Mutating a minibinder against a Streptomyces nodulation S family protein

The target was a nodulation S family protein from an unclassified Streptomyces, possibly a single domain of it.

Target sequence: MWRCRPIPGALDTSAYERERVAATTRWVRETLGGTDFTVVEPGACEGALTAPLRASGLTVTATEPHDEFRRRLSGRLGTTGLTADTLEELASKRHFPADAYLLAEIFYYIDDISVVDGLPTDLLLITSSPEFIESSLLPWFSGPGKGKWRLTGRRTLVPPRMDFLVEGVAYQRKRGSVGLVCRRN

Starting binder: MALEELIGKLMANNKDIKPGATPEEVYEEFMEDLKEALEYLEEKIKNPGDLDEQTVEDYQKEYKDVQKLYDKLQTPEGRKIFLEVMEKRLQ

Here is the predicted structure of the unmutated complex.
Amino acid sequence: MWRCRPIPGALDTSAYERERVAATTRWVRETLGGTDFTVVEPGACEGALTAPLRASGLTVTATEPHDEFRRRLSGRLGTTGLTADTLEELASKRHFPADAYLLAEIFYYIDDISVVDGLPTDLLLITSSPEFIESSLLPWFSGPGKGKWRLTGRRTLVPPRMDFLVEGVAYQRKRGSVGLVCRRN
Amino acid sequence: MALEELIGKLMANNKDIKPGATPEEVYEEFMEDLKEALEYLEEKIKNPGDLDEQTVEDYQKEYKDVQKLYDKLQTPEGRKIFLEVMEKRLQ
């Protein structure tokens, strides 16, 4: 997954990915209505989103269970507010209450969306590809999850047809990113 | 890189080819994707908003690359090469 690749100098990060990160950061701030808020970011990988969120003023706790990704993140940003917790551990242990949990591009790896029911927050900020949103997340939040969560917002962050490059290759048709705002009932 | 090689690499990264699609269907869809990319890239270059300078420069390069590819694939020779690559891939 793109977000789990190393983040060396700016030249190795695609322009589309940089636009996506910027749009996500702006969306998080706009949804919260400011920066005087706490956020937990599970699956933070190497900190590509963690860094600009913190730079914008948010108090971000990042979690990343994969040792090598977490080592790279801490090398970039330090160890403050960084743990090895899995999403399941965050939901069961509930040690990190927060104004929001930012679940950015992680549901591709999650078998059971209901794990979010245990998270110590009333606000989920979710990003995924438009296809995954429509095929998996919306059906869940409109069906099994409806009793616990209310969908209050949806925004296209980057369009699905902008995974390009060309002589640096890539392409990856219909990727895109959509943000969902889900509030606990 | 050679056109055939570039097409092969780009299509190897396309995870959304429908089962049973013909090479011609994939070609038409790809040409639409390139056209939409050119429109998007042109808009971002013209109105970058809060994108940093490096990102805009990279979009300018992508625009040139996509335009060149689009122009090549519109030729009968380019289209033929695309279809031949896809014939092999869709077997």

All structures and outcomes here were predicted by computer, and none has been tested experimentally.

The first step was Lys44→Trp, at a lysine in the binder's second helix that formed a salt bridge with the target's Glu19. The predicted complex was about as tight as before. Tryptophan packed against Glu19 and hydrogen-bonded to it, perhaps compensating for the lost charge pair. The starting design remained the reference.

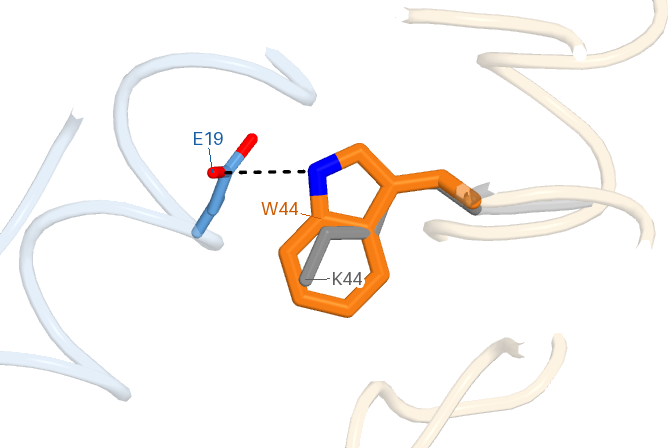
Lys44→Trp beside the target's Glu19, with the old side chain gray, the new one orange and target residues blue. Only one of the repeated predictions is pictured each time, with dashes for its possible hydrogen bonds; only those that persist from model to model count as bonds in the text.

Next came Asp16→Tyr, Lys44→His, Asp50→Trp and Asp52→Glu. Lys44 and Asp50 had paired with the target's Glu19 and Arg26, while Asp16 grazed its Arg173 and Lys174, and Asp52 its Arg18. Compared with the reference, this binder lost predicted affinity. It could not be placed reliably, though giving up two salt bridges may have contributed.

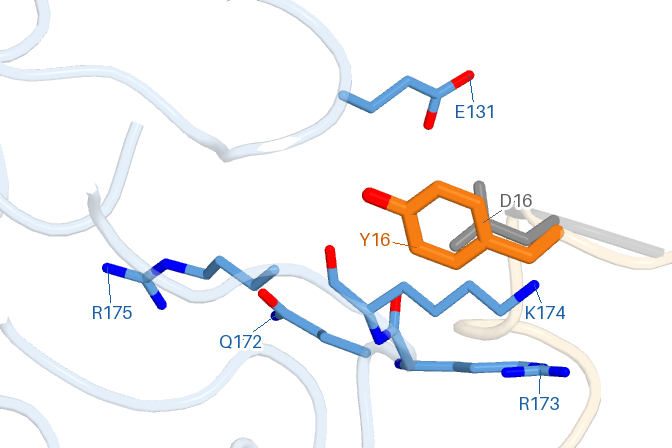
Asp16→Tyr, overlaid on the earlier pose, near the target's Arg173 and Lys174.

Asn13→Gln, Asp16→Ala, Glu62→Phe and Asp65→Asn followed. Asn13 had hydrogen-bonded to the backbone of the target's Ala170, Asp16 brushed its Arg173, and Glu62 and Asp65 lay against its Leu165 and Val166. The set was predicted to be detrimental to binding. With the pose uncertain, no single mutation could be blamed.

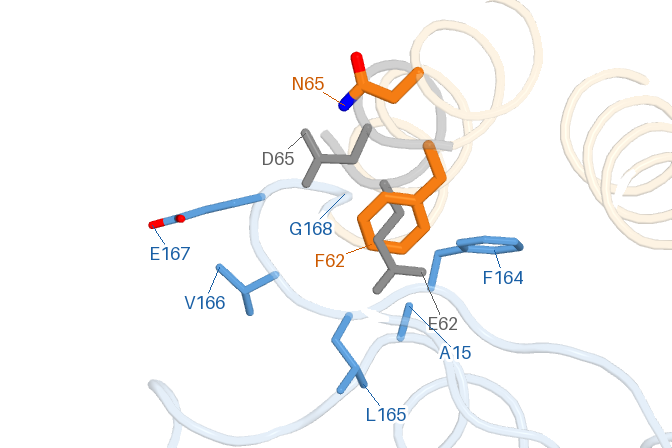
Glu62→Phe and Asp65→Asn by the target's Phe164 through Gly168.

Leu69→Glu changed a third-helix residue that rested on the target's Val166. Introducing it raised the predicted affinity, and this became the reference. Glu69 made no lasting contact and the binder's Val66 left Val166, but its Glu62 gained a salt bridge to the target's Arg161. The benefit probably came from a resettled interface.

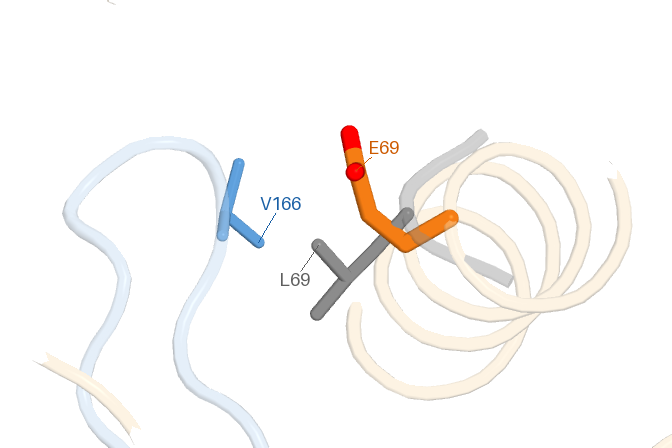
Leu69→Glu next to the target's Val166.

Asp16→Gly and Phe30→Tyr came together. Asp16 now formed a salt bridge with the target's Arg173, and Phe30 leaned on its Tyr171. The pair made modelled binding weaker. Glycine held nothing steadily and Tyr30 lay against the target's Met162, so either the missing charge or the relocated ring could have been responsible.

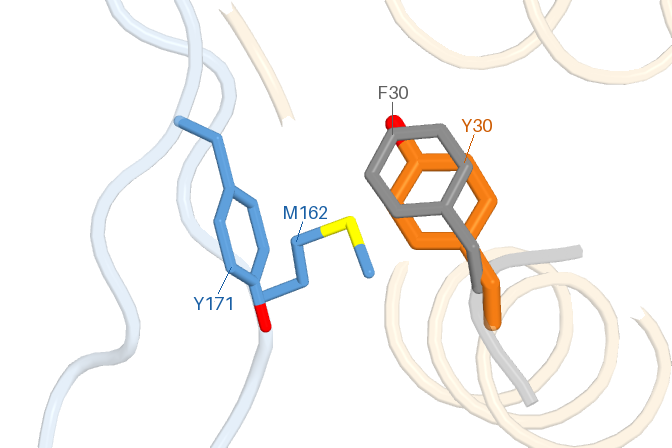
Phe30→Tyr with the target's Met162 and Tyr171.

Asp50→Ser altered the binder loop residue paired with the target's Arg26. Predicted binding worsened. Serine only skimmed the target's Ala22, and although the binder's Glu69 picked up the target's Val166, that apparently did not make up for the salt bridge. A neutral side chain cannot balance arginine's charge.

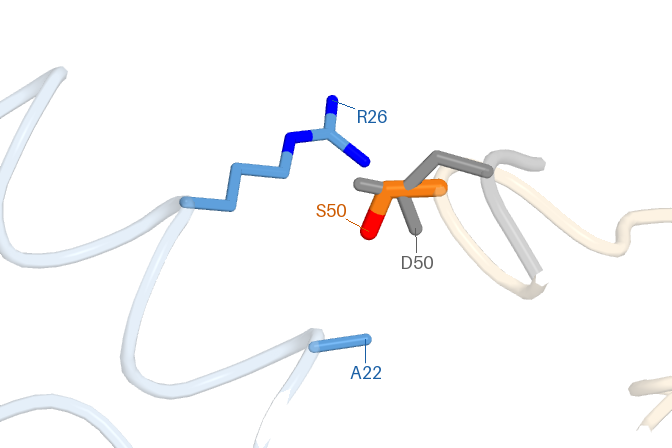
Asp50→Ser near the target's Ala22 and Arg26.

The next step combined Asn13→Gly and Glu62→Ser. Asn13 just reached the target's Tyr171, while Glu62 paired with its Arg161, sat near the like-charged Asp163, and both packed on Phe164 and hydrogen-bonded to its backbone. The modelled complex was much weaker. Gly13 had no stable contact, Ser62 hardly reached Phe164, and the binder's Asp16 stopped packing on the target's Arg173. Serine was probably too short, though glycine may also have loosened the first helix.

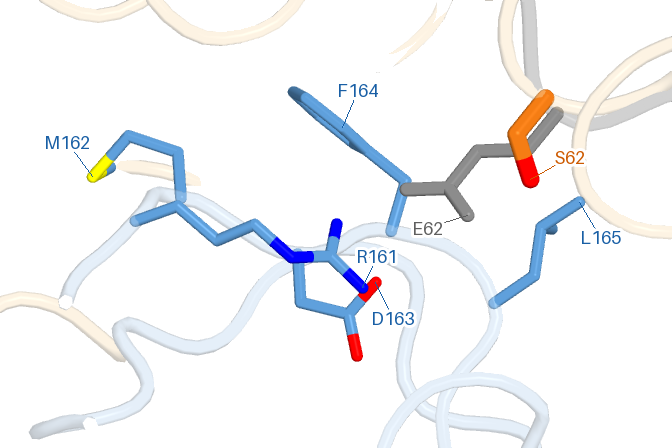
Glu62→Ser facing the target's Arg161 through Leu165.

Leu6→Ile, Ala37→Gln, Asp52→Phe and Glu62→Leu were then tried. Leu6 had no regular partner, Ala37 grazed the target's Met162, and Asp52 and Glu62 paired with its Arg18 and Arg161. Against the reference, this binder showed a large loss of predicted affinity. No dependable pose emerged, but greasy side chains plausibly made poor partners for two arginines.

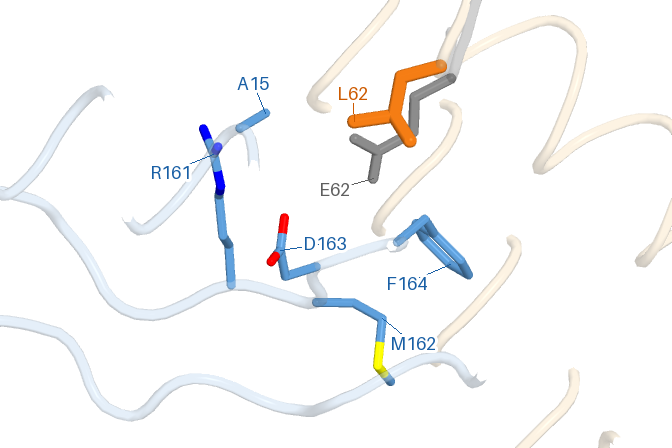
Glu62→Leu near the target's Arg161, Asp163 and Phe164.

Ala37→Ile and Glu62→Gln revisited the alanine by the target's Met162 and the glutamate bridging to its Arg161. Together they were likely detrimental to binding, as modelled. Ile37 packed on Met162, and Gln62 kept the Phe164 contacts while trading the salt bridge for a hydrogen bond to the target's Asp163. However, the binder's Asp16 and Asp33 lost their packing on the target's Arg173 and Met162, perhaps displaced by the branched isoleucine.

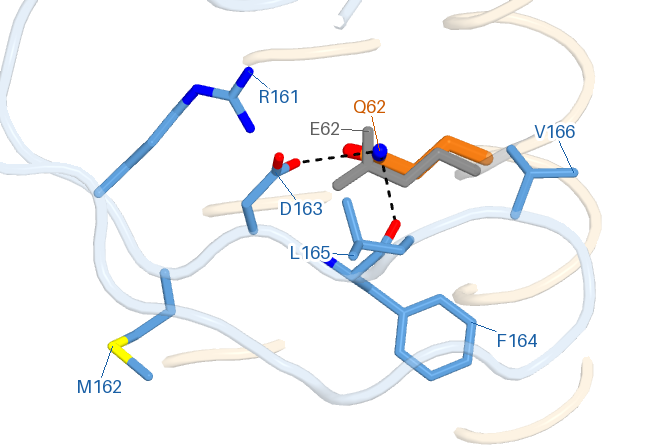
Glu62→Gln with the target's Arg161, Asp163 and Phe164.

Leu10→Tyr, Asp33→Ile, Tyr40→Lys and Asp52→Glu came next. Leu10 had covered the target's Val169 and Tyr171, Asp33 and Asp52 paired with its Arg173 and Arg18, and Tyr40 touched its Glu19, Pro159 and Arg161. Introducing all four sharply lowered the predicted affinity. The binder's position was unresolved, and too much had changed to isolate a cause.

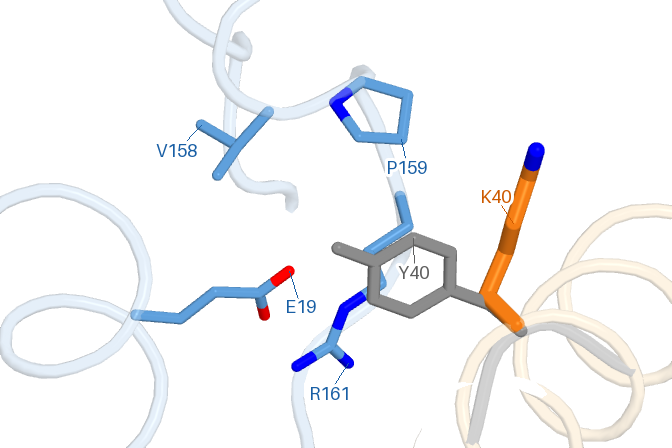
Tyr40→Lys, overlaid on the earlier pose, among the target's Glu19, Pro159 and Arg161.

Tyr40→Lys was then paired with Asp50→Ala. Tyr40 had hydrogen-bonded to the target's Glu19 and lain across its Pro159 and Arg161, while Asp50 held its Arg26. These mutations made predicted binding far weaker and left no trustworthy pose. Alanine cannot form a salt bridge, and lysine probably replaced the ring poorly while bringing positive charge near Arg161.

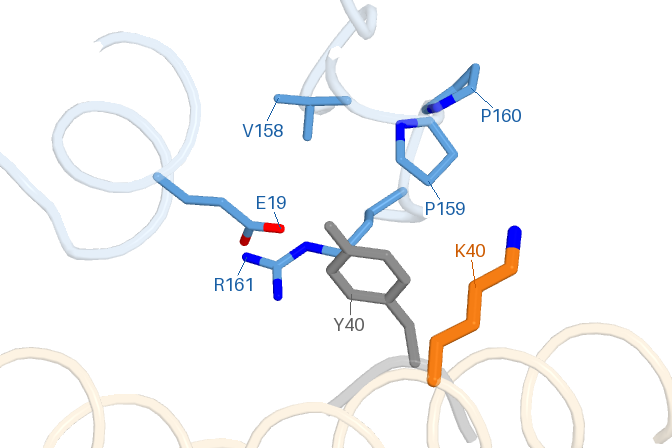
Tyr40→Lys with the target's Glu19, Pro159 and Arg161.

Another step made Glu29→Arg, Leu41→Asp, Lys61→Ile and Glu62→Arg. Glu29 and Leu41 had brushed the target's Arg173 and Arg161, Lys61 had no steady partner, and Glu62 paired with Arg161. Modelled binding worsened greatly. The docking was uncertain, but both new arginines may have been repelled by the target's own.

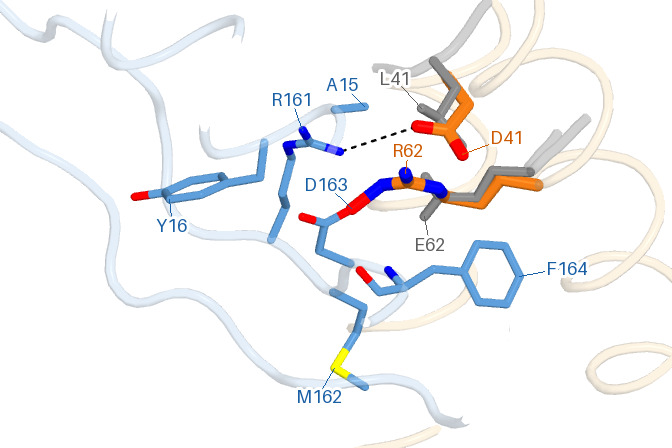
Glu62→Arg and Leu41→Asp around the target's Arg161 through Phe164.

Asp33→Tyr and Leu51→Lys replaced an aspartate that touched the target's Met162 and paired with its Arg173, and a leucine resting on its Glu19. With these in place, the predicted complex was much weaker. No convincing arrangement was found. Losing the Arg173 salt bridge was one possible cause, and offering Glu19 a lysine did not rescue the design.

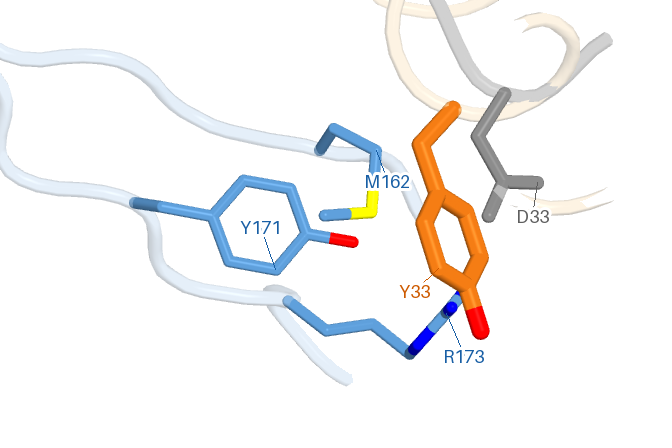
Asp33→Tyr, overlaid on the earlier pose, by the target's Met162, Tyr171 and Arg173.

Leu6→Arg, Leu34→Met, Ala37→Leu and Glu62→Gln followed. Leu6 had been free of steady contacts, while Leu34, Ala37 and Glu62 met the target's Phe164, Met162 and Arg161, respectively. This binder showed a gain in predicted affinity and became the reference. Met34 and Leu37 both packed on Phe164, Arg6 grazed the target's Val166, and Gln62 touched its Leu165 and hydrogen-bonded to Asp163 and the Phe164 backbone. Fuller coverage of the aromatic ring may have helped. Gln62 had also appeared in a losing variant, so its own worth stayed unclear.

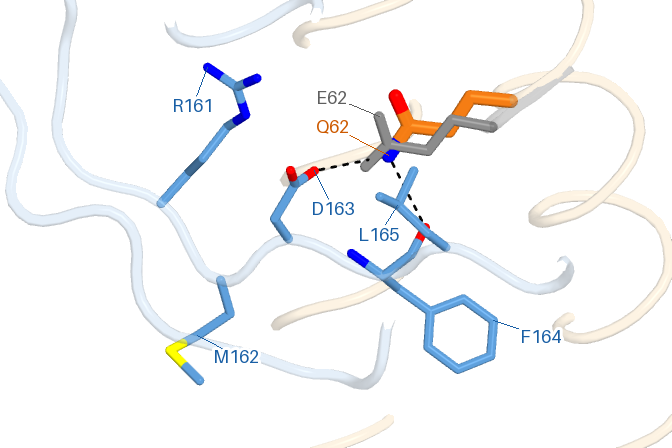
Glu62→Gln alongside the target's Asp163, Phe164 and Leu165.

Asp65→Pro changed a third-helix residue lying against the target's Val166. It was predicted to be highly detrimental to binding. Proline still touched Val166 and the binder's Gln54 gained packing on the target's Arg18, but Tyr59 lost its hydrogen bond to the target's Ala15 backbone and Gln62 left the target's Leu165. Lacking a backbone NH, proline probably distorted the helix.

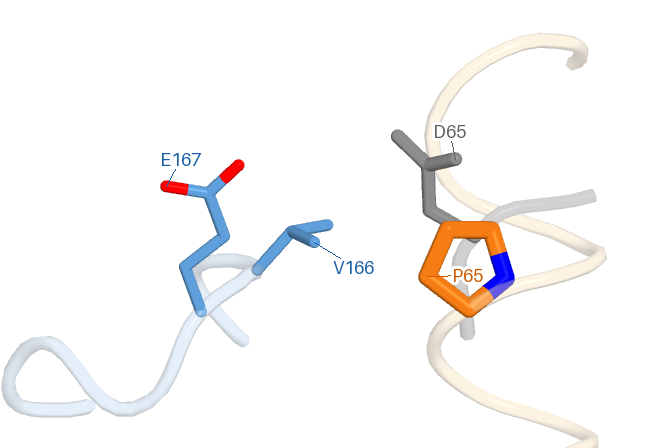
Asp65→Pro beside the target's Val166 and Glu167.

Gln54→Glu and Glu69→Leu altered residues that only skimmed the target's Arg18 and Phe164. Introducing them raised the predicted affinity, and both were carried forward. Glu54 formed a salt bridge with Arg18, and the restored Leu69 packed on Phe164. The binder's Met1 and Leu10 also gained the target's Val169, and Arg6 bonded to its Gly168 backbone, though the binder's Gln62 and Asp65 lost some packing. Removing Leu69 had helped earlier, so its value may have depended on its surroundings, or Glu54 may have supplied the gain.

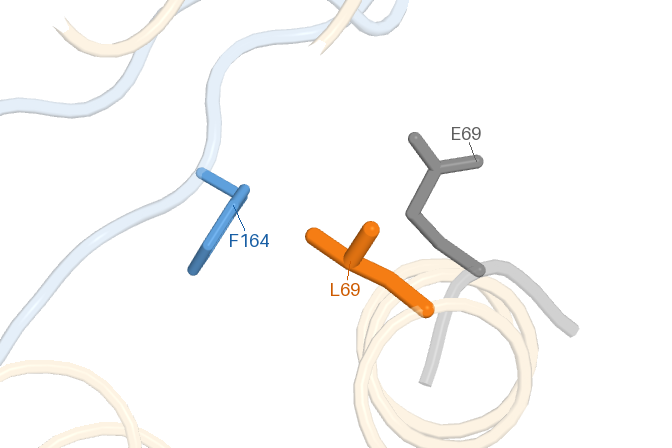
Glu69→Leu next to the target's Phe164.

Next were Arg6→Leu, Lys9→Met, Leu37→Arg and Glu54→Gln. Arg6 had bonded to the target's Gly168 backbone, Lys9 lay on its Val169, Leu37 contacted its Arg161, Met162 and Phe164, and Glu54 paired with its Arg18. The set made modelled binding far weaker, with no reliable pose. Arg37 plausibly fitted badly in a greasy site beside another arginine, though two polar contacts were also sacrificed.

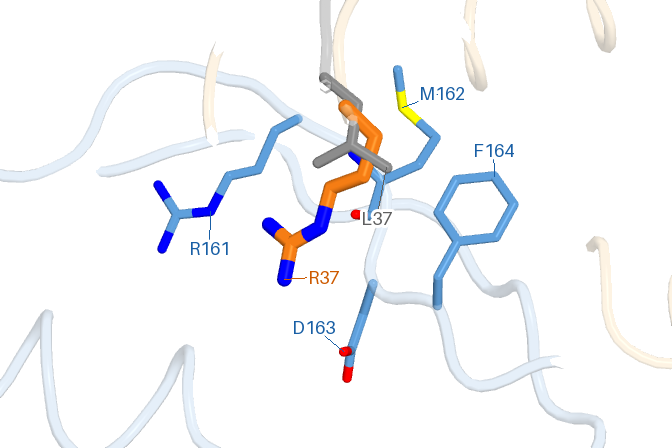
Leu37→Arg facing the target's Arg161 through Phe164.

Met11→Ala, Lys64→Glu and Arg89→Lys involved a methionine that grazed the target's Tyr171 and two residues without steady contacts. Predicted binding improved, and all three were kept. None of the new side chains held the target, so direct contacts did not explain the gain. Elsewhere, the binder's Arg6, Asn13 and Phe30 picked up the target's Glu167, Val169 backbone and Phe164, while Met34 left the target's Met162.

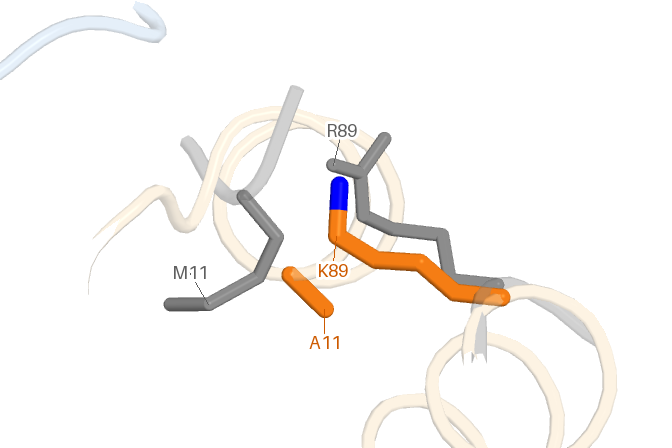
Met11→Ala and Arg89→Lys, with the old binder overlaid on the new pose and no target residue near enough to draw.

That step produced the best design, predicted to bind far better than the start and with a confidently modelled interface.

Final binder: MALEERIGKLAANNKDIKPGATPEEVYEEFMEDMKELLEYLEEKIKNPGDLDEETVEDYQKQYEDVQKLYDKLQTPEGRKIFLEVMEKKLQ

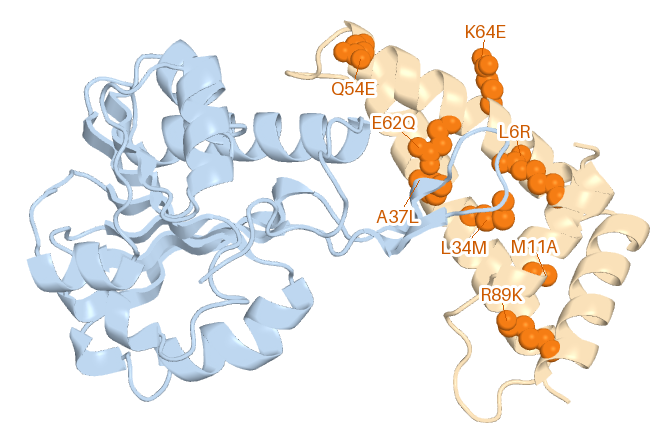
The final complex, with the target pale blue, the binder pale orange and side chains changed from the start as orange spheres.

The predictions favored a hydrophobic cradle for the target's Phe164, built from the binder's Leu10, Phe30, Met34, Leu37, Val66 and Leu69, with Phe30 and Leu37 also covering the target's Met162. Around it, they favored acids facing the target's arginines: Asp16 and Asp33 for Arg173, Glu54 and Asp58 for Arg18, and Asp50 for Arg26, the one pairing tested alone. The binder's Tyr40 and Tyr59 hydrogen-bonded to the target's Glu19, and Lys44 balanced its charge, though tryptophan served about as well there.

Binder position 62 appeared to need a long polar side chain, glutamate or glutamine, to reach the target's Phe164 backbone, while Arg6 and Asn13 bonded to the backbone of the target's neighboring loop. The predictions argued against proline at binder position 65 and against losing the acid at 50. Less certainly, because other mutations came along, they also disfavored positive charge at 37, 40 or 62, all close to the target's Arg161.